# Editing a nanobody against an EthD domain-containing protein

The target, an EthD domain-containing protein from Chloroflexota: MIKTIALAHRKPGLTREEYSKYWLETHAPLAARLIPYVKRYVQNHFVEVPGMEYEGDGIVEMWYDDIQSWQKSRDVVMSNKELAMDAANFVKMKAGNFWVVEEHVILDKMNKK

The starting nanobody, numbered sequentially along its chain: AVQLQASGGGFVQPGGSLRLSCAASGFTVSDYAMGWFRQAPGKEREFVSSIVANAGVTNYADSVKGRFTISRDNSKNTVYLQMNSLRAEDTATYYCAKGFWWLFSHIVDYWGQGTQVTVSS

The two are predicted to dock like this:
């Protein structure tokens, strides 16, 4: 199982609140319907912590069975005009800020016995 | 082997126009996200425009929207950037890029050599 990670920057002119609302309420249902082969889709909306300054405005995580499943998903997403046009409403396009990783869970106390 | 050859840069007065070309070999431009990026001395390389693969969706940085137009000619395996109403702040080295668009990012696999655009009166 592999995971993709992307750092998002909000479109100029949006407040963080407007960006987060659009991402969760408008973009997320569309993305969840149109992105194939994804096993888990998580949006990380940045929270304000006194004294902390962040690069960007949020992080998206997606899990796939393997690299081949992600590559198929990528090709479908690249061909989808609706998804690309919707992303332009709330994010600033940037180069980079994307990683494919192997996740290693070292400790997990979230599950009940 | 992947090659990207960018050309069409030069000197132009404010308000003028230039057309950049990026001839590709070793791959088919319509299979990828093709884009233009620029870098002024002492600044980070910034996104200018992209054209996405089979979807043909174009994207522009806010600073160039309405002035620049990205296009491609699949028969020549070439991507273009038509730059109109040029301003002094458009002065930079312009780079053609091959990659893919995924979610919020243009992920660059290969950078072409830059072509210089200088806008001055």
């Amino acid at each position: 199982m592999i995971k993709t990670i992307a750092l998002a920057h909000r479109k100029p002119g949006l407040t963080r609140e407007e960006y987060s609302k659009y991402w969760l309420e408008t973009h997320a249902p569309l993305a969840a319907r149109l992105i194939p082969y994804v096993k888990r889709y998580v949006q990380n909306h940045f929270v304000e912590v006194p004294g902390m300054e962040y690069e960007g405005d949020g992080i998206v995580e997606m899990w796939y069975d393997d690299i081949q499943s992600w590559q198929k998903s990528r090709d479908v997403v690249m061909s989808n005009k609706e998804l690309a046009m919707d992303a332009a409403n709330f994010v600033k396009m940037k180069a980079g800020n994307f990683w494919v990783v192997e996740e290693h869970v070292i400790l997990d106390k979230m599950n009940k016995k | 082997a992947v090659q990207l050859q960018a050309s069409g840069g030069g000197f132009v007065q404010p308000g003028g126009s230039l057309r950049l070309s990026c001839a590709a070999s070793g791959f088919t431009v319509s299979d990828y996200a093709m884009g233009w990026f620029r870098q002024a001395p002492g600044k980070e390389r910034e996104f200018v425009s992209s054209i996405v693969a089979n979807a043909g969706v174009t994207n522009y940085a806010d600073s160039v929207k309405g002035r620049f137009t990205i296009s491609r000619d699949n028969s020549k395996n070439t991507v273009y950037l038509q730059m109109n109403s040029l301003r002094a702040e458009d002065t930079a080295t312009y780079y053609c890029a091959k990659g893919f668009w995924w979610l919020f990012s243009h992920i660059v696999d290969y950078w072409g050599q830059g072509t210089q655009v200088t806008v001055s009166s």

Every structure here, and every gain, loss or lack of change, is computed rather than measured.

1. What happens when the binder takes A53P and G56D in CDR2 and F100W in CDR3? The mutant is predicted to be harmful, so the starting design stays. Originally, A53 touches target M78, and F100 lies against target W70, R74, M78 and F98. The mutant cannot be placed reliably, so contacts cannot identify the culprit.

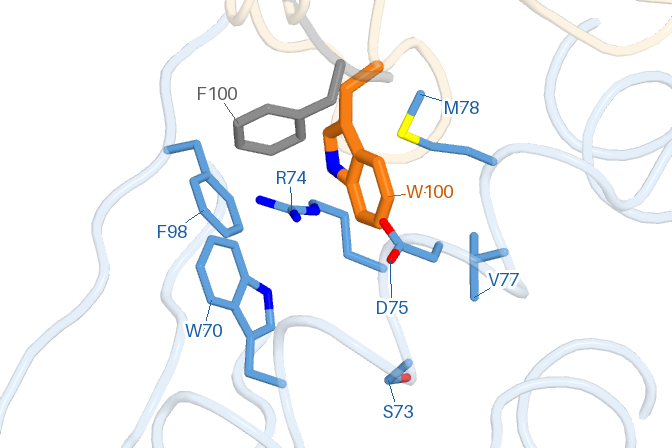
Binder edit F100W, with the old side chain gray, the new one orange, and target residues including W70, R74, M78 and F98 blue. The close-ups each come from a single predicted structure, whose polar contacts are dashed; some don't hold up in repeat predictions, and the text doesn't count them.

2. What if G56D and F100W come with H106F instead? This set is predicted to be helpful and is carried forward. D56 makes no stable contact, and W100 meets target W70, R74 and F98. F106 keeps histidine's backbone hydrogen bonds to target K94 and G96 while adding a nonpolar contact with M93. The earlier proline now looks suspect, although H106F could also explain the difference.

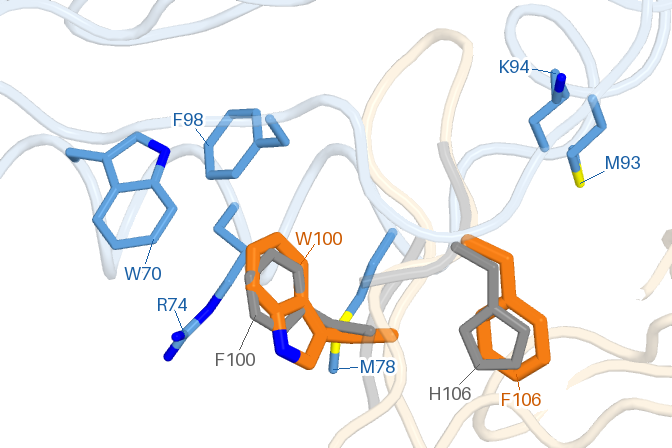
F100W and H106F with target W70, R74, M93, K94 and F98.

3. How does the binder take S30D, F106L and I107A? The predicted effect is harmless, and the edits are not kept. Position 30, in CDR1, stays off the interface. L106 preserves the backbone bonds and touches target M93 and A95, suggesting that a ring is not essential. A107 loses target F98, perhaps offset by new contacts from binder V57 and W101.

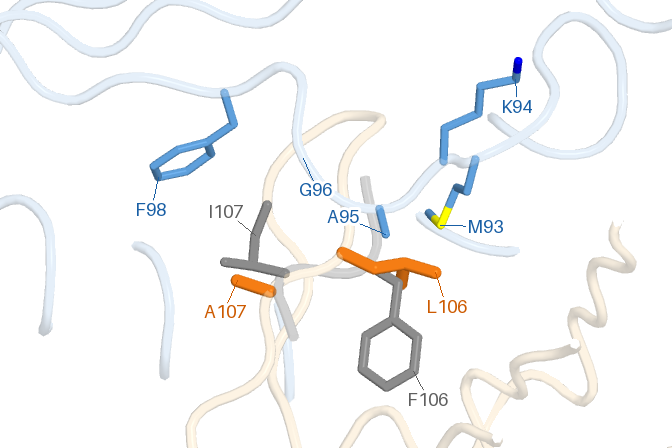
F106L and I107A beside target M93, K94, A95, G96 and F98.

4. And W100F, F106G and I107A together? They are predicted to be very harmful and are dropped. With no dependable pose, the cause is uncertain. All three shrink side chains that touched the target, and glycine may also loosen the backbone that pairs with target K94 and G96.

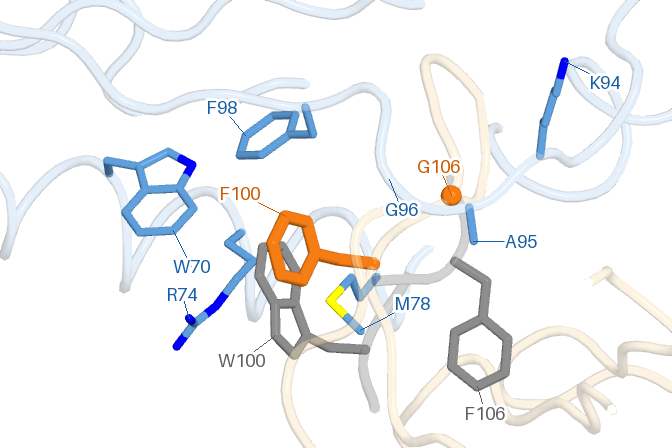
W100F and F106G with target W70, R74, K94, G96 and F98.

5. What does W102F do alone in CDR3? It is predicted to be helpful and joins the best design so far. Phenylalanine keeps target W70, R74, V77 and F98 but gives up Y64 and S73. Meanwhile binder W101 reaches target V77, and binder L103 reaches target A6. The smaller ring may let its neighbours settle more snugly.

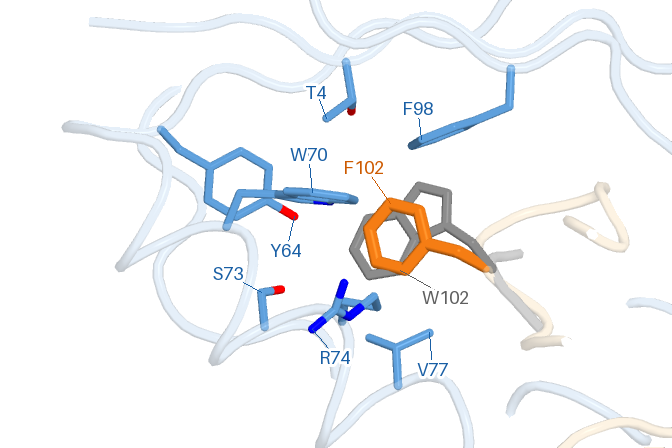
W102F among target Y64, W70, S73, R74, V77 and F98.

6. Does I107N, further along CDR3, matter? The prediction is a harmless change, which is not adopted. Asparagine still touches target F98 but loses G96, and binder S105 moves its hydrogen bond from the backbone of target G96 to that of K94. Position 107 apparently does not need a hydrophobic side chain.

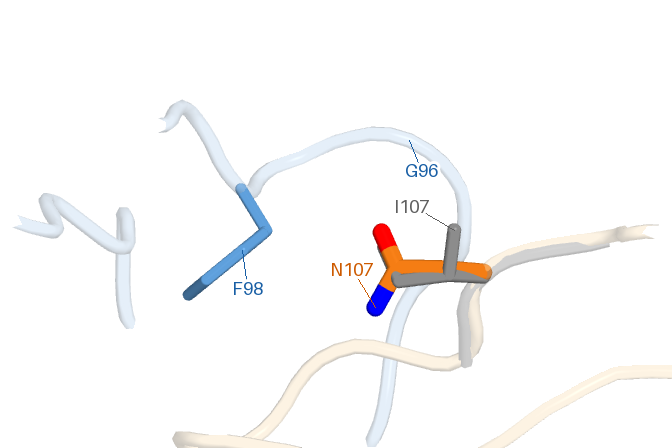
I107N next to target G96 and F98.

7. What if I107N is accompanied by A33S and W101S? This mutant is also predicted to be harmless, leaving the best design so far unchanged. S33 has no lasting contact, and N107 retains target F98. S101 keeps target M93 but loses V77, L83 and A84. The contacts do not explain why removing so large a side chain is tolerated.

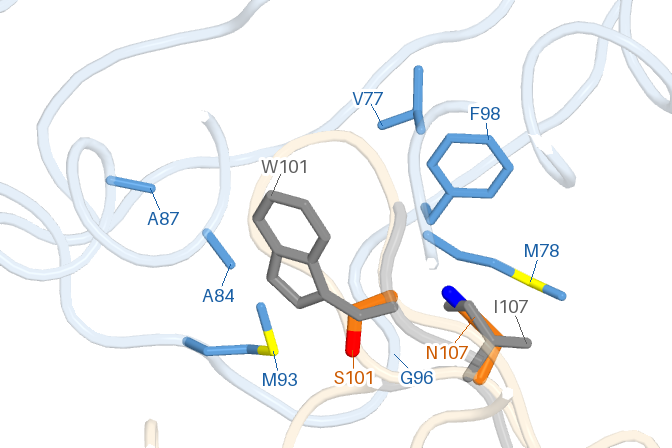
W101S and I107N with target V77, A84, M93, G96 and F98.

8. How do N54D, F104Y and F106R fare? They are set aside, predicted to be very harmful. Beforehand, N54 touches target S79, F106 touches target M93, and F104 fills a pocket of target A8, W23, H27, V60, F90 and V91. Polar or charged groups may suit these last two sites poorly, but the mutant gives no trustworthy pose to check.

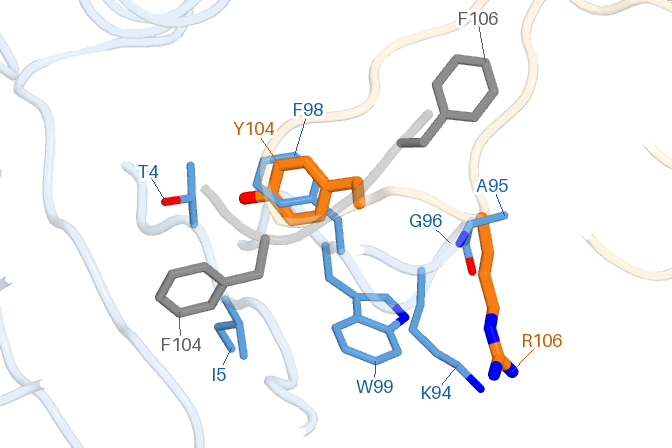
F104Y and F106R laid onto the earlier design's pose, with target T4, I5, K94, G96 and F98.

9. What about I107N with both S30N and A33S in CDR1? The combination is predicted to be helpful, and all three edits are kept. Neither CDR1 position holds a target contact, and N107 again rests on target F98. Binder N54 gains a hydrogen bond to the backbone of target S79, and binder F106 reaches target A95. Since I107N alone is neutral, the CDR1 edits may contribute indirectly by adjusting the loops.

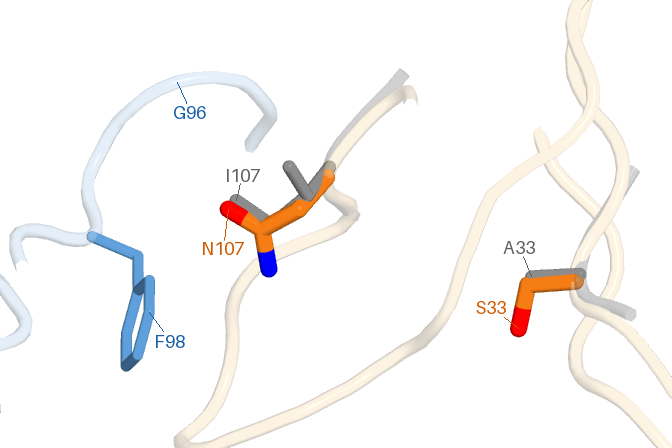
I107N and A33S, shown with target G96 and F98.

10. What follows from W101Y, L103D and S105F, all in CDR3? A very harmful effect is predicted, and none is retained. Y101 holds only target M93. L103 had met target A6, V60, M62 and F98, whereas aspartate turns to target H27, forming a hydrogen bond, and I35. F105 loses serine's bond to the backbone of target N97 and takes over much of leucine's site. The loop may be rearranging to keep a charge off that nonpolar surface.

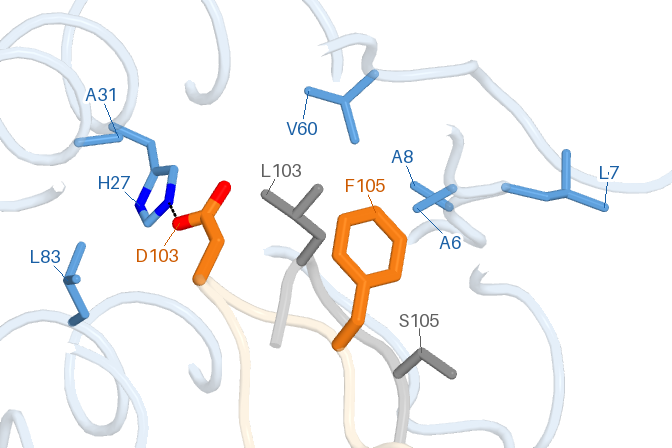
S105F and L103D with target A6, L7, A8, H27 and V60.

11. Where do N54K, F102Q and N107L lead? This mutant is predicted to be very harmful too, and is discarded. K54 touches target S79 without the hydrogen bond, while L107 still meets target F98. Q102 loses target W70, R74 and V77, keeping only F98. Losing the ring against that helix is a plausible cause, though it is not isolated here.

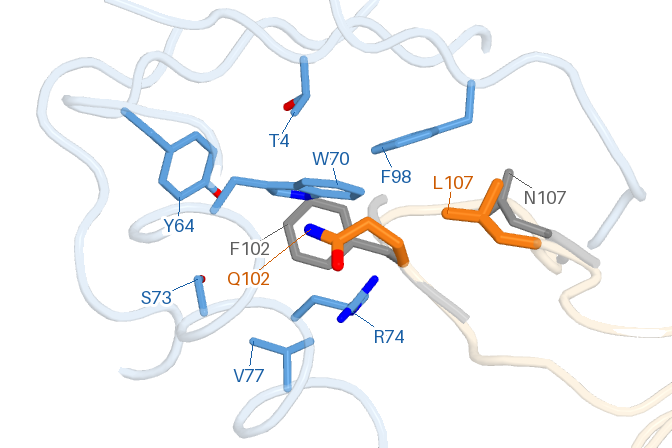
F102Q and N107L with target W70, R74, V77 and F98.

12. Suppose the edits are V52M, N59V and F106Y? The prediction is harmful, so they are left behind. Position 52 shifts from target M93 to A84, and valine cannot make N59's hydrogen bond to the backbone of target M93. Y106 keeps phenylalanine's contacts. Binder N54 also loses its bond to target S79, hinting at a disturbed CDR2.

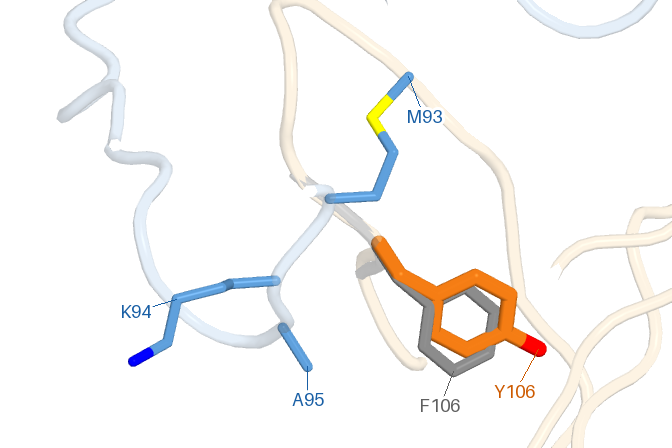
F106Y beside target M93, K94 and A95.

13. What does F106H, restoring the starting residue, do alone? It is predicted to be very harmful, and F106 stays. The backbone bonds to target K94 and G96 survive, but the contact with A95 goes. Backbone pairing thus seems insufficient, with this target loop preferring a nonpolar side chain over the more polar histidine.

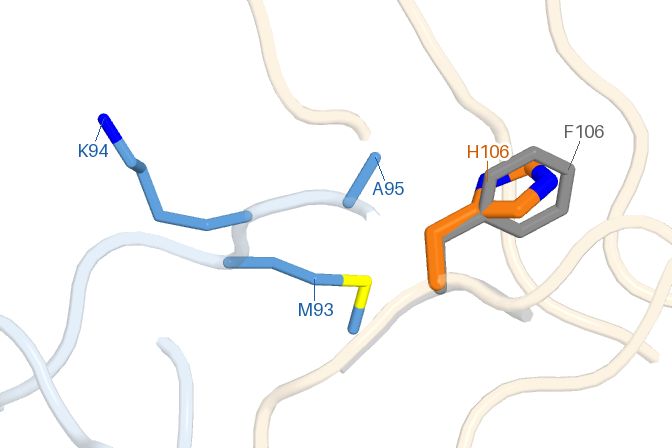
F106H beside target M93, K94 and A95.

14. What comes of adding a hydroxyl through F102Y? The edit is predicted to be harmful, so F102 remains. Tyrosine keeps target W70, R74, V77 and F98 and adds hydrogen bonds to Y64 and S73. These may not repay the cost of stripping water from the hydroxyl and fitting it in. A tight site would also explain why phenylalanine outdoes tryptophan.

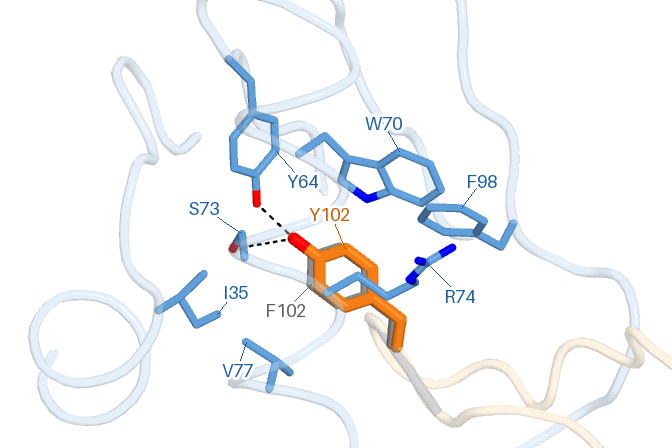
F102Y among target Y64, W70, S73, R74, V77 and F98.

15. How about N54R, W100F and S105N? Together they are predicted to be very harmful and go no further. R54 loses the bond to target S79, and F100 no longer reaches target M78. N105 bonds to the backbone of target G96 instead of N97 and leaves F98. Binder V57 and F106 also lose contacts, so the blame cannot be pinned on one edit.

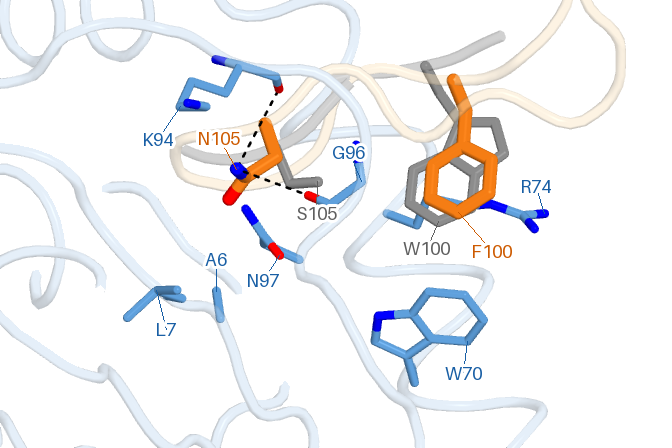
S105N and W100F with target W70, R74, K94, G96 and N97.

16. What does W100R do by itself? A harmful result is predicted, and tryptophan stays. Arginine forms a salt bridge with target D75, but loses W70 and F98 and sits near the positive R74. Binder S105 and F106 also lose bonds to the target backbone. The salt bridge seems a poor trade for aromatic contact, especially beside a like charge.

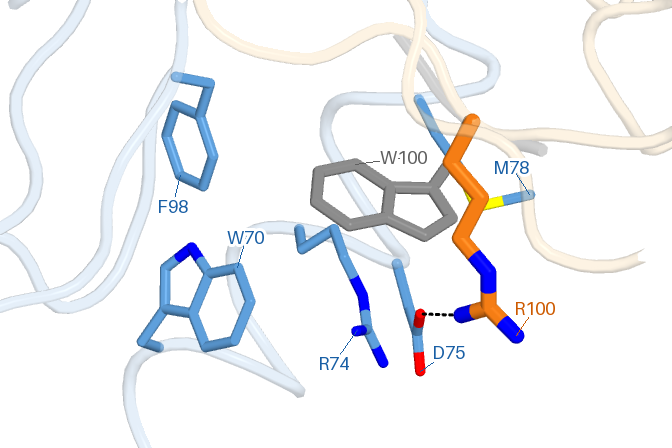
W100R with target W70, R74, D75, M78 and F98.

17. What is the effect of S50V, V57I and F104Y? The mutant is predicted to be harmful and is not kept. V50 gains target M93, and I57 keeps target A84 and M85. Y104 forms hydrogen bonds to target W23 and H27 but loses the backbone bond to K94, while binder W101, F102 and L103 each shed contact. The hydroxyl may displace CDR3, though the accompanying edits leave that uncertain.

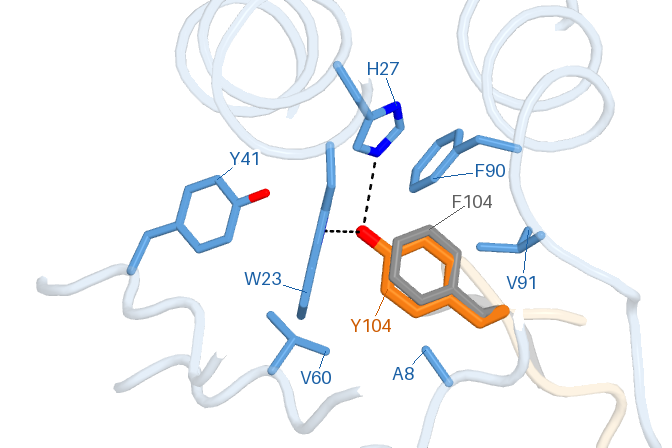
F104Y among target A8, W23, H27, V60, F90 and V91.

The best design overall is mutant 9, which carries S30N, A33S, G56D, F100W, W102F, H106F and I107N. It is predicted to be far better than the start, with moderate confidence in its modelled interface.

Its sequence: AVQLQASGGGFVQPGGSLRLSCAASGFTVNDYSMGWFRQAPGKEREFVSSIVANADVTNYADSVKGRFTISRDNSKNTVYLQMNSLRAEDTATYYCAKGWWFLFSFNVDYWGQGTQVTVSS

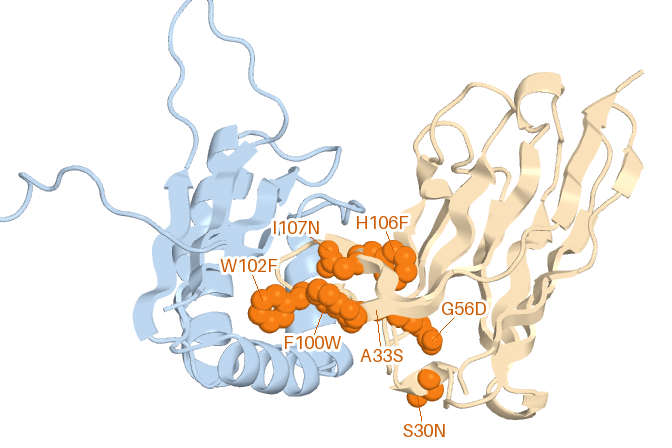
The whole final complex, with the target pale blue, the binder pale orange, and side chains that differ from the start as orange spheres.

What, then, does this target want? The predictions favor a largely hydrophobic CDR3. Single edits give the clearest lessons: binder position 102 prefers phenylalanine to tryptophan or tyrosine against target W70, R74, V77 and F98, and position 100 prefers tryptophan to arginine. Binder position 106 favors phenylalanine, with leucine apparently tolerated, alongside backbone pairing with target K94 and G96.

Less directly, the predictions favor binder L103 on the target's nonpolar strands and F104 in the pocket by target W23 and F90. They also favor binder N54, N59 and S105, whose small polar side chains bond to the target backbone. Binder position 107 is forgiving, and 101 accepts serine in one combination. They disfavor charges at binder positions 100, 103 and 106, glycine or histidine at 106, and hydroxyls on the rings at 102 and 104, even where a new hydrogen bond or salt bridge appears.